# Mutating a minibinder against the AP-2 C-terminal domain

The target is a tetrapod transcription factor AP-2 C-terminal domain-containing protein.

Target sequence: MGEALHLARDFGYTCETEFPAKAVGEHLARQHMEQKEQTARKKMILATKQICKEFQDLLSQDRSPLGSSRPTPILDLDIQRHLTHFSLITHGFGTPAICAALSTFQTVLSEMLNYLEKHTTHKNGGAADSGQGHANSEKAPLRKASEAAEKEDGEERRRRGRKER

Starting binder: MRELTPRERETLRLMEEFKGFLMQLLAFFLILNLMRNANSSEEEREAIVRRYIRRRRSLRRFHRENIREYLELEEEEEEEEEESS

Modelled complex:
């Protein structure tokens, strides 16, 4: 396995364990605590999370070569060729690093949403401090970088570029 | 030997620059690891350095393989374009 891929996974692990997603997310959420902004902000966060998920799902289907390994593409070949070029330039570091950044961003977005839901009061009658204890959006658990590597498929039977012809 | 196109020369330049970035990143992890293990035994610190040397060698090998793969893909695309024209 390429060392650049190992480094990207080390980076991703560091993002998961050391990036202050809760503190950053709460800071960003405080910017929009006014009741008139809450619904619009929550919709924006959810829409952003959906787009990030779609982007991350696309990248998870990348089948760029790794050293002598040439996995079988599952994406449209036009987009796979672009991803492969980027992967070759970055030695396999770039795409998993972008995935790590997207995961970190999604964690920040989840923390923003959790903060808004926990620390905003609905207009009228509710108990001011009824938002106790339900941290249903949890930070991603600690993960070893090596676990992410096992998501690569073993479909290496297709040779890219048909140089034998 | 074949002539490289301007695009291919630029891509190889970028690949070399990115290898340089990755080499620096490896060195940073070595330094961090040694700092975290300042009170570890001499043997443990030597193992950290040996792991770094292995990772560095592996990265250089992969860089060469990556260049080869890129040039093969470029040749395959040229053949496909000629067949479709």
């Amino acid at each position: 396995m390429g060392e650049a891929l190992h480094l990207a996974r080390d980076f991703g692990y560091t993002c998961e364990t050391e990036f202050p997603a809760k503190a950053v997310g709460e800071h960003l959420a405080r910017q929009h605590m006014e009741q008139k902004e809450q619904t619009a902000r929550k919709k924006m966060i959810l829409a952003t999370k959906q787009i990030c998920k779609e982007f991350q799902d696309l990248l998870s289907q990348d089948r760029s070569p790794l050293g002598s390994s040439r996995p079988t593409p599952i994406l449209d070949l036009d987009i796979q060729r672009h991803l492969t070029h980027f992967s070759l330039i970055t030695h396999g570091f770039g795409t998993p690093a972008i995935c790590a950044a997207l995961s970190t961003f999604q964690t920040v977005l989840s923390e923003m949403l959790n903060y808004l839901e926990k620390h905003t009061t609905h207009k009228n009658g509710g108990a001011a401090d009824s938002g106790q204890g339900h941290a249903n959006s949890e930070k991603a658990p600690l993960r070893k970088a090596s676990e992410a590597a096992e998501k690569e498929d073993g479909e290496e039977r297709r040779r890219r570029g048909r140089k034998e012809r | 030997m074949r002539e490289l196109t301007p695009r291919e020369r630029e891509t190889l330049r970028l690949m070399e620059e990115f290898k340089g970035f990755l080499m620096q990143l490896l060195a940073f992890f070595l330094i961090l690891n040694l700092m975290r293990n300042a009170n570890s035994s001499e043997e443990e610190r030597e193992a950290i350095v040996r792991r770094y040397i292995r990772r560095r060698r592996s990265l250089r090998r992969f860089h060469r393989e990556n260049i080869r793969e890129y040039l093969e893909l470029e040749e395959e695309e040229e053949e496909e374009e000629e067949e479709s024209s």

All structures and binding effects here are predicted rather than measured, and may be mistaken.

## Lys19→Val, Arg55→Leu, His63→Gln, Glu77→Ala

Following these mutations, how does the binder compare with its parent, the best design so far?

Result: It is predicted to bind worse, so the starting design remains the parent. Neither can be placed reliably on the target, leaving no contacts to explain the decline.

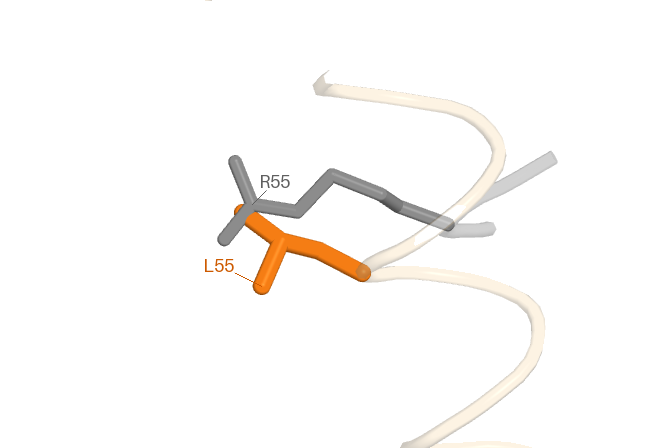
Arg55→Leu, with the parent overlaid on the mutant's pose, the old side chain gray and the new orange; target residues, otherwise blue, are too distant to draw. The close-ups each come from a single predicted structure, whose polar contacts are dashed; the text follows the consensus of the predictions, so the two can differ.

## Met15→Leu, Glu69→Trp, Tyr70→Met, Glu76→Ala

Is binding better after these mutations, or not?

Result: Not better; predicted binding is about unchanged, and the parent stays. The binder's second helix loses two negative charges, but its placement remains uncertain.

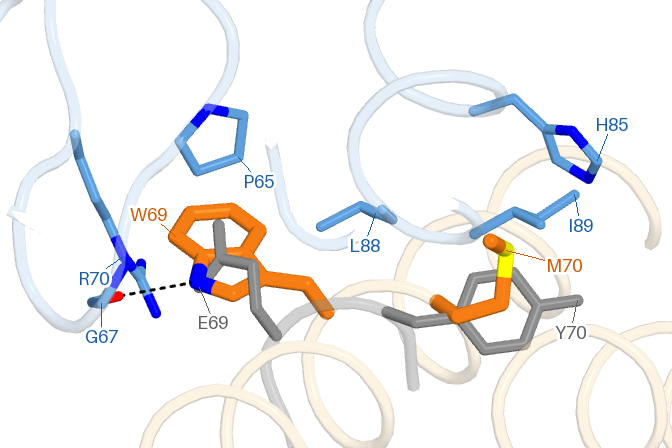
Glu69→Trp and Tyr70→Met, with target Pro65, Arg70, His85, Leu88 and Ile89.

## Arg7→Gln, Met15→His, Tyr70→Leu, Glu76→Asn

What impact do these mutations have on binding strength?

Result: Computed strength is essentially unaffected, and none is kept. These mostly polar replacements still leave the binder without a well-defined position on the target.

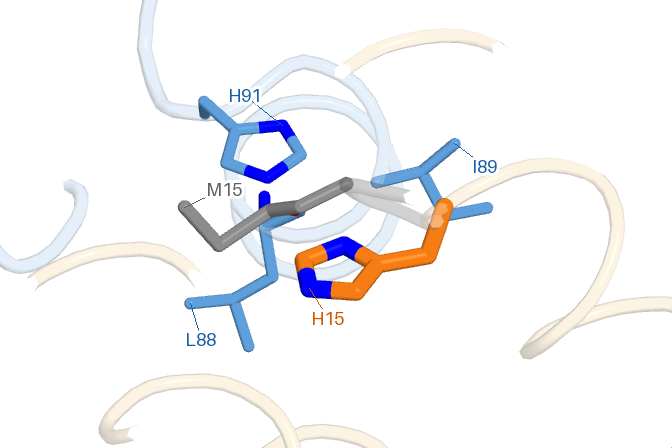
Met15→His, with target Leu88, Ile89 and His91.

## Arg9→Ile, Glu69→Leu

What is the binding outcome of this pair?

Result: Greatly improved predicted binding, and this mutant becomes the parent. The binder now has a well-defined pose, with Leu69 on its second helix resting against target Pro65, Leu66 and Leu88. Leucine plausibly suits this nonpolar patch better than glutamate, whose charge is costly to bury. Binder Ile9, on the first helix, makes no consistent contact, though it could still contribute.

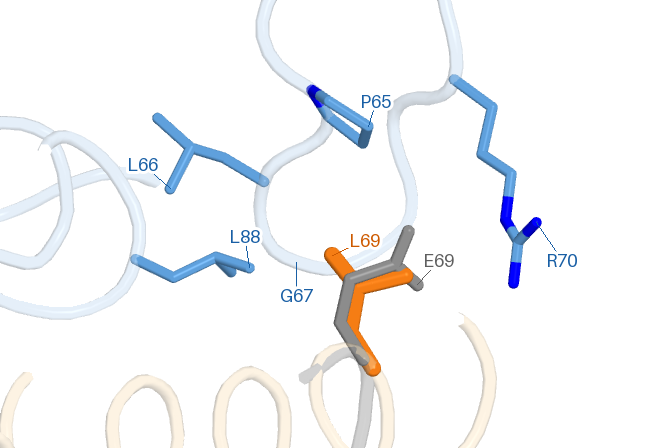
Glu69→Leu, with target Pro65, Leu66, Gly67, Arg70 and Leu88.

## Phe21→Leu, Leu22→Tyr, Arg55→Phe, Ser58→Val

Would these mutations make a poorer binder?

Result: Yes, a far poorer one in the prediction, so the parent stays. In the parent, Phe21 lies against target Phe93, and Leu22 against target Leu7, His91 and Phe93. Binder Arg55 forms salt bridges with target Glu3 and Asp10, while Ser58 only grazes the target.

The mutant has no reliable pose. Phenylalanine cannot form those bridges, and tyrosine may crowd leucine's space, but their effects cannot be separated.

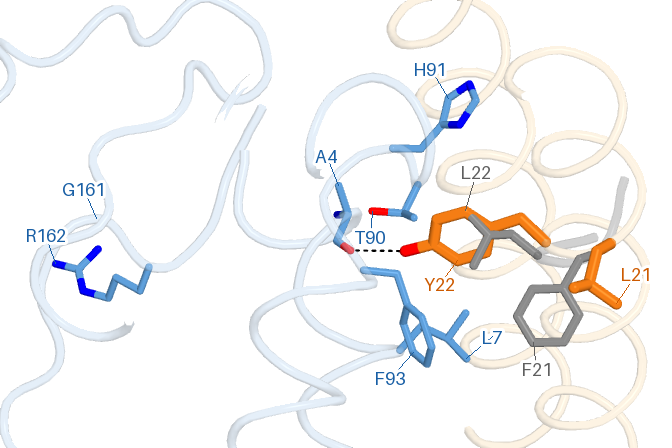
Leu22→Tyr and Phe21→Leu, with target residues including Leu7, His91 and Phe93.

## Leu26→Phe, Ser58→Phe

How would these mutations change engagement with the target?

Result: They weaken modelled engagement and are dropped. The parent's Leu26 meets target Leu7, and its Ser58 brushes target Met1 and Glu3. The mutant's placement is uncertain, perhaps because one or both rings are too bulky here.

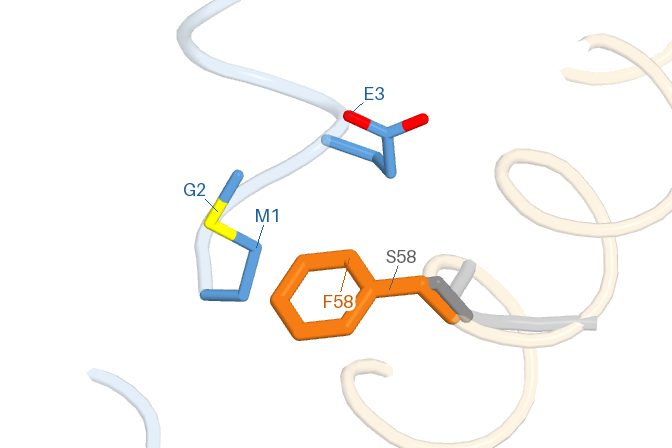
Ser58→Phe, with the mutant overlaid on the parent's pose beside target Met1, Gly2 and Glu3.

## Asn66→Thr

Following this mutation, how does the binder compare with the parent?

Result: It is predicted to bind better and becomes the parent. On the binder's second helix, Asn66 hydrogen-bonds to the backbone of target Gly67; Thr66 instead nestles against target Leu88 and His91. Binder Phe62 also loses contact with target Gly67. The new packing, perhaps helped by threonine's methyl group, seems to outweigh both losses.

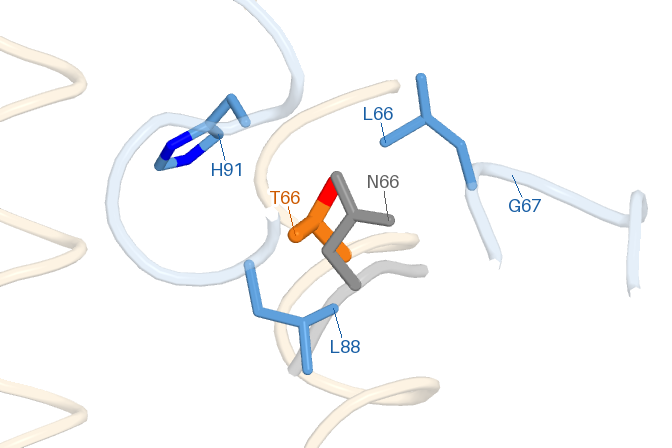
Asn66→Thr, with target Leu66, Gly67, Leu88 and His91.

## Phe29→Leu, Ser58→Glu, Phe62→Ser, Glu76→Ala

Is binding better after these mutations?

Result: No, it is predicted to be worse, and the parent stays. Binder position 29 keeps target Asp10 but loses Leu7. Where binder Phe62 covers target Gly2, Leu66 and His91, serine only skims His91. Binder position 76 loses its salt bridge to target Arg70, while position 58 still scarcely reaches target Glu3.

Binder Met15 and Leu69 also lose target Leu88 and Leu66, respectively. Thinner packing and the missing bridge may both matter.

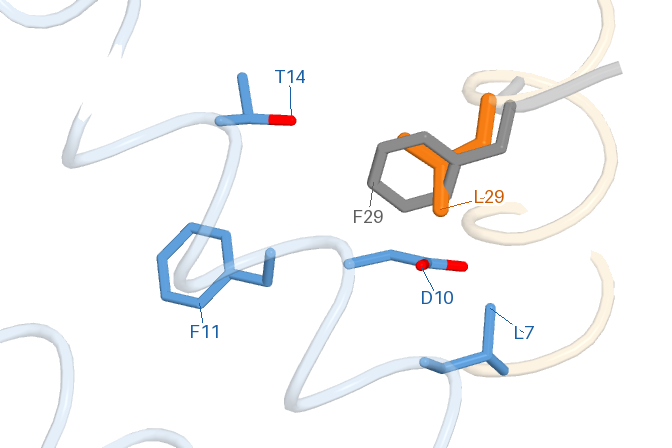
Phe29→Leu, with target Leu7, Asp10, Phe11 and Thr14.

## Phe18→His, Leu22→Ala, Leu25→Ile, Leu26→Phe

What do these mutations do to binding strength?

Result: Predicted strength decreases sharply, and none is kept. These residues form a nonpolar face on the parent's first helix: Phe18 meets target Thr90 and Phe93, and the leucines together cover target Leu7, His91 and Phe93. The mutant cannot be placed confidently, suggesting that this face depends on the size and shape of its side chains.

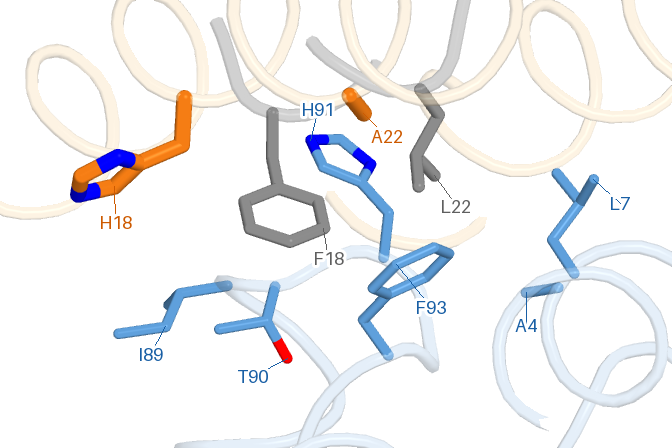
Phe18→His and Leu22→Ala, with target Leu7, Thr90, His91 and Phe93.

## Met35→Arg, Leu73→Ile

How does binding fare with this pair?

Result: Severely impaired binding is predicted, and the parent stays. Binder position 35 has no consistent target contact before or after, and either side chain at 73 meets target Pro65. Binder Glu72 loses its salt bridge to target Arg70, but the contacts do not readily explain so large a drop.

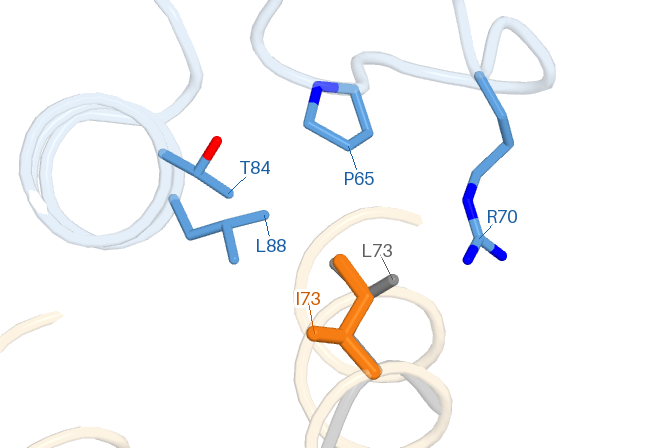
Leu73→Ile, with the parent overlaid on the mutant's pose beside target Pro65, Arg70, Thr84 and Leu88.

## Glu44→Lys

Suppose this charge reversal were present: would the binder be poorer?

Result: No, it is expected to bind about as well, and the parent stays. Neither side chain at this second-helix position holds a target contact, which probably explains the tolerance.

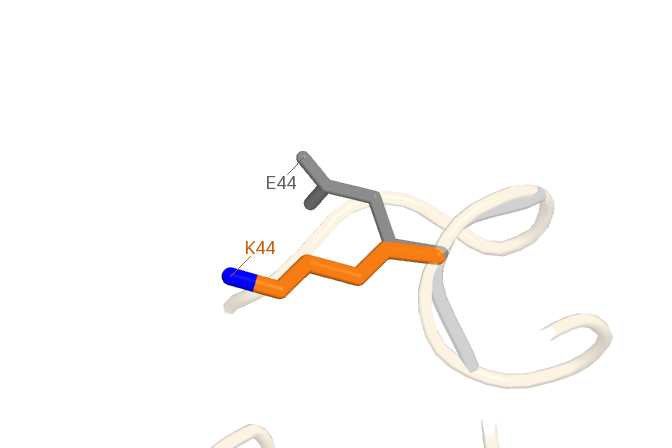
Glu44→Lys, with the parent overlaid on the mutant's pose and no target residue near enough to draw.

## Leu59→Tyr

How would this mutation change engagement?

Result: It weakens predicted engagement and is dropped. Binder Leu59 lies against target Glu3. Tyrosine keeps that contact and adds target His91, while binder Phe62 regains target Gly67. These gains do not explain the decline: more contact need not mean a better fit.

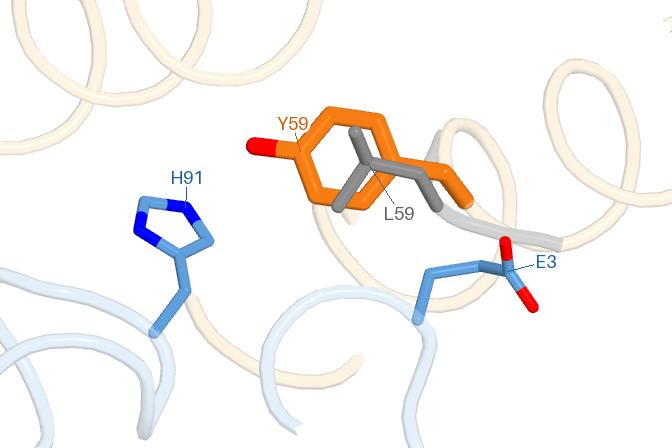
Leu59→Tyr, with the parent overlaid on the mutant's pose beside target Glu3 and His91.

## Leu69→Glu, Leu73→Ser

How does this mutant's binding compare with the parent's?

Result: It is computed to be far worse, so both leucines stay. Binder position 69 trades its packing against target Pro65, Leu66 and Leu88 for a salt bridge with target Arg70, and position 73 lets go of Pro65. Binder Glu72 loses its own bridge to Arg70, and binder Phe62 and Thr66 lose target Gly2 and His91, respectively. A new charge pair apparently cannot replace nonpolar cover over this patch.

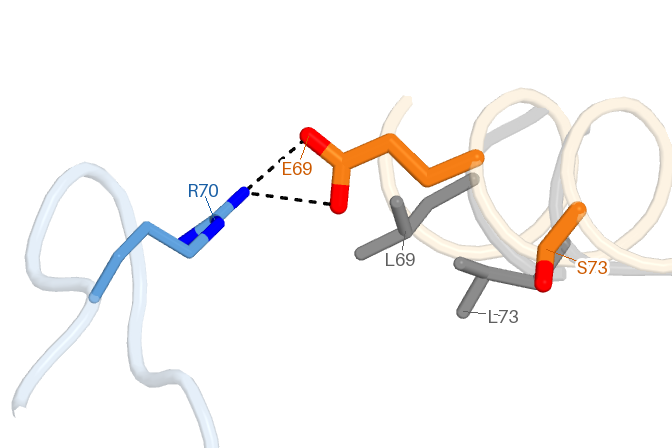
Leu69→Glu and Leu73→Ser, with the parent overlaid on the mutant's pose beside target Arg70.

## Phe21→Leu, Leu59→Ile, Glu76→Asp, Glu77→Asp

Is binding better with these mutations, or not?

Result: No, modelled binding is worse, and the parent stays. Binder position 21 loses target Phe93, while position 59 keeps target Glu3. The parent's Glu76 and Glu77 form salt bridges with target Arg70 and Arg81, respectively; the aspartates form neither. Packing by binder Met15, Phe62 and Leu69 also thins. Shorter side chains may preserve the chemistry yet lack the reach.

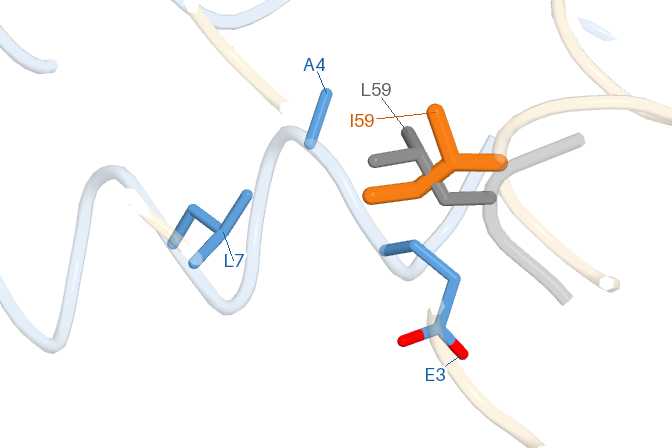
Leu59→Ile, with target Glu3, Ala4 and Leu7.

## Asn33→Asp

What impact does this mutation have on binding strength?

Result: Predicted strength is about the same, and the parent stays. Neither residue at this first-helix position consistently touches the target, so the added charge probably matters little.

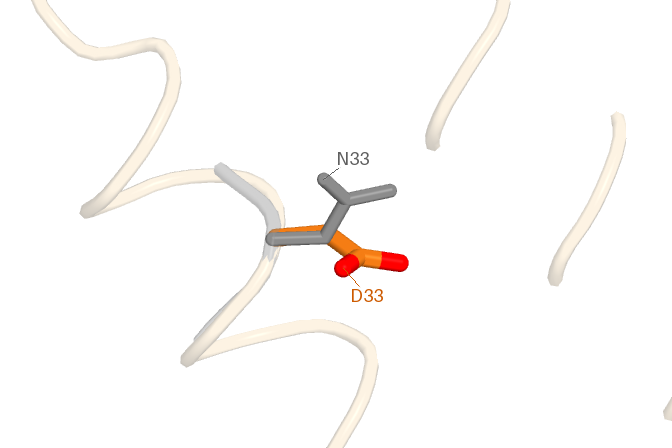
Asn33→Asp, with no target residue close enough to show.

## Leu59→Gly, Leu69→Ile, Glu72→Gln, Glu76→Met

What is the binding outcome of these mutations?

Result: Greatly impaired predicted binding, and none is kept. The parent's Leu59 meets target Glu3, its Leu69 covers target Pro65, Leu66 and Leu88, and both glutamates pair with target Arg70. The mutant lacks a dependable pose. Lost charges, altered branching at 69 and a helix-loosening glycine are all possible causes.

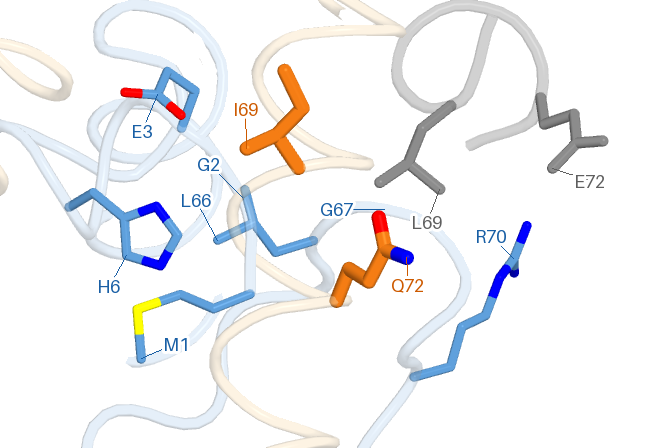
Leu69→Ile and Glu72→Gln, with the mutant overlaid on the parent's pose beside target residues including Leu66, Gly67 and Arg70.

## Lys19→Phe, Phe28→Ala, Asn33→Asp, Glu44→Lys

Would these mutations make a poorer binder?

Result: No, a better one is predicted, and it becomes the parent. Binder position 19 only grazes target His91 before and after, and the other positions hold no target contact. Asn33→Asp and Glu44→Lys are each neutral alone, which points to Lys19→Phe, Phe28→Ala or a combined effect. The contacts do not explain the gain.

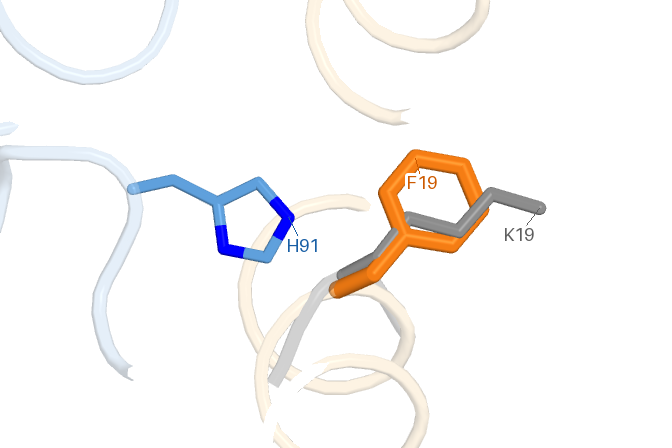
Lys19→Phe, with target His91.

## The best design

This last mutant is the best overall, with predicted binding far better than the start and a confidently modelled interface. It carries Arg9→Ile, Lys19→Phe, Phe28→Ala, Asn33→Asp, Glu44→Lys, Asn66→Thr and Glu69→Leu.

Final binder: MRELTPREIETLRLMEEFFGFLMQLLAAFLILDLMRNANSSEEKREAIVRRYIRRRRSLRRFHRETIRLYLELEEEEEEEEEESS

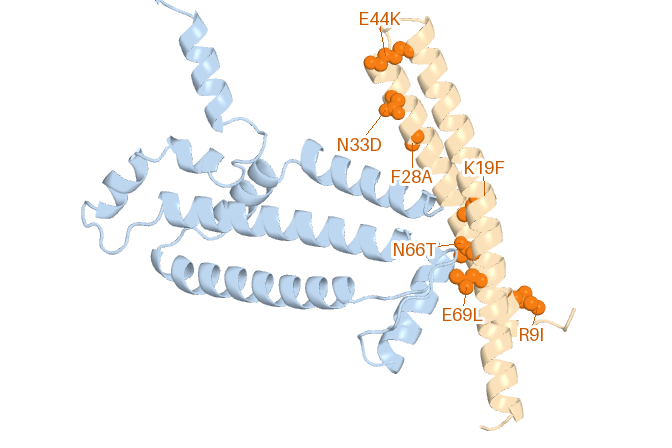
The final complex, with the target pale blue, the binder pale orange and side chains that differ from the start as orange spheres.

## What this target wants

On the binder's first helix, the predictions favor a nonpolar face. Phe18, Phe21, Leu22, Leu25, Leu26 and Phe29 cover the area around target Leu7 and Phe93, while binder Leu14 and Met15 meet target Ile89.

On the second helix, they favor leucines at 69 and 73 beside target Pro65, and phenylalanine at 62 against target Leu66 and His91. Threonine at 66, against target Leu88 and His91, is the only gain traced to a single mutation; most other preferences are inferred from grouped changes. Long charged side chains flank this packing: binder Arg55 pairs with target Glu3 and Asp10, and binder Glu72 and Glu76 with target Arg70.

The predictions argue against making the packing residues small or polar, shortening or neutralizing the salt-bridge partners, and placing aromatic rings at binder positions 22, 26, 58 or 59.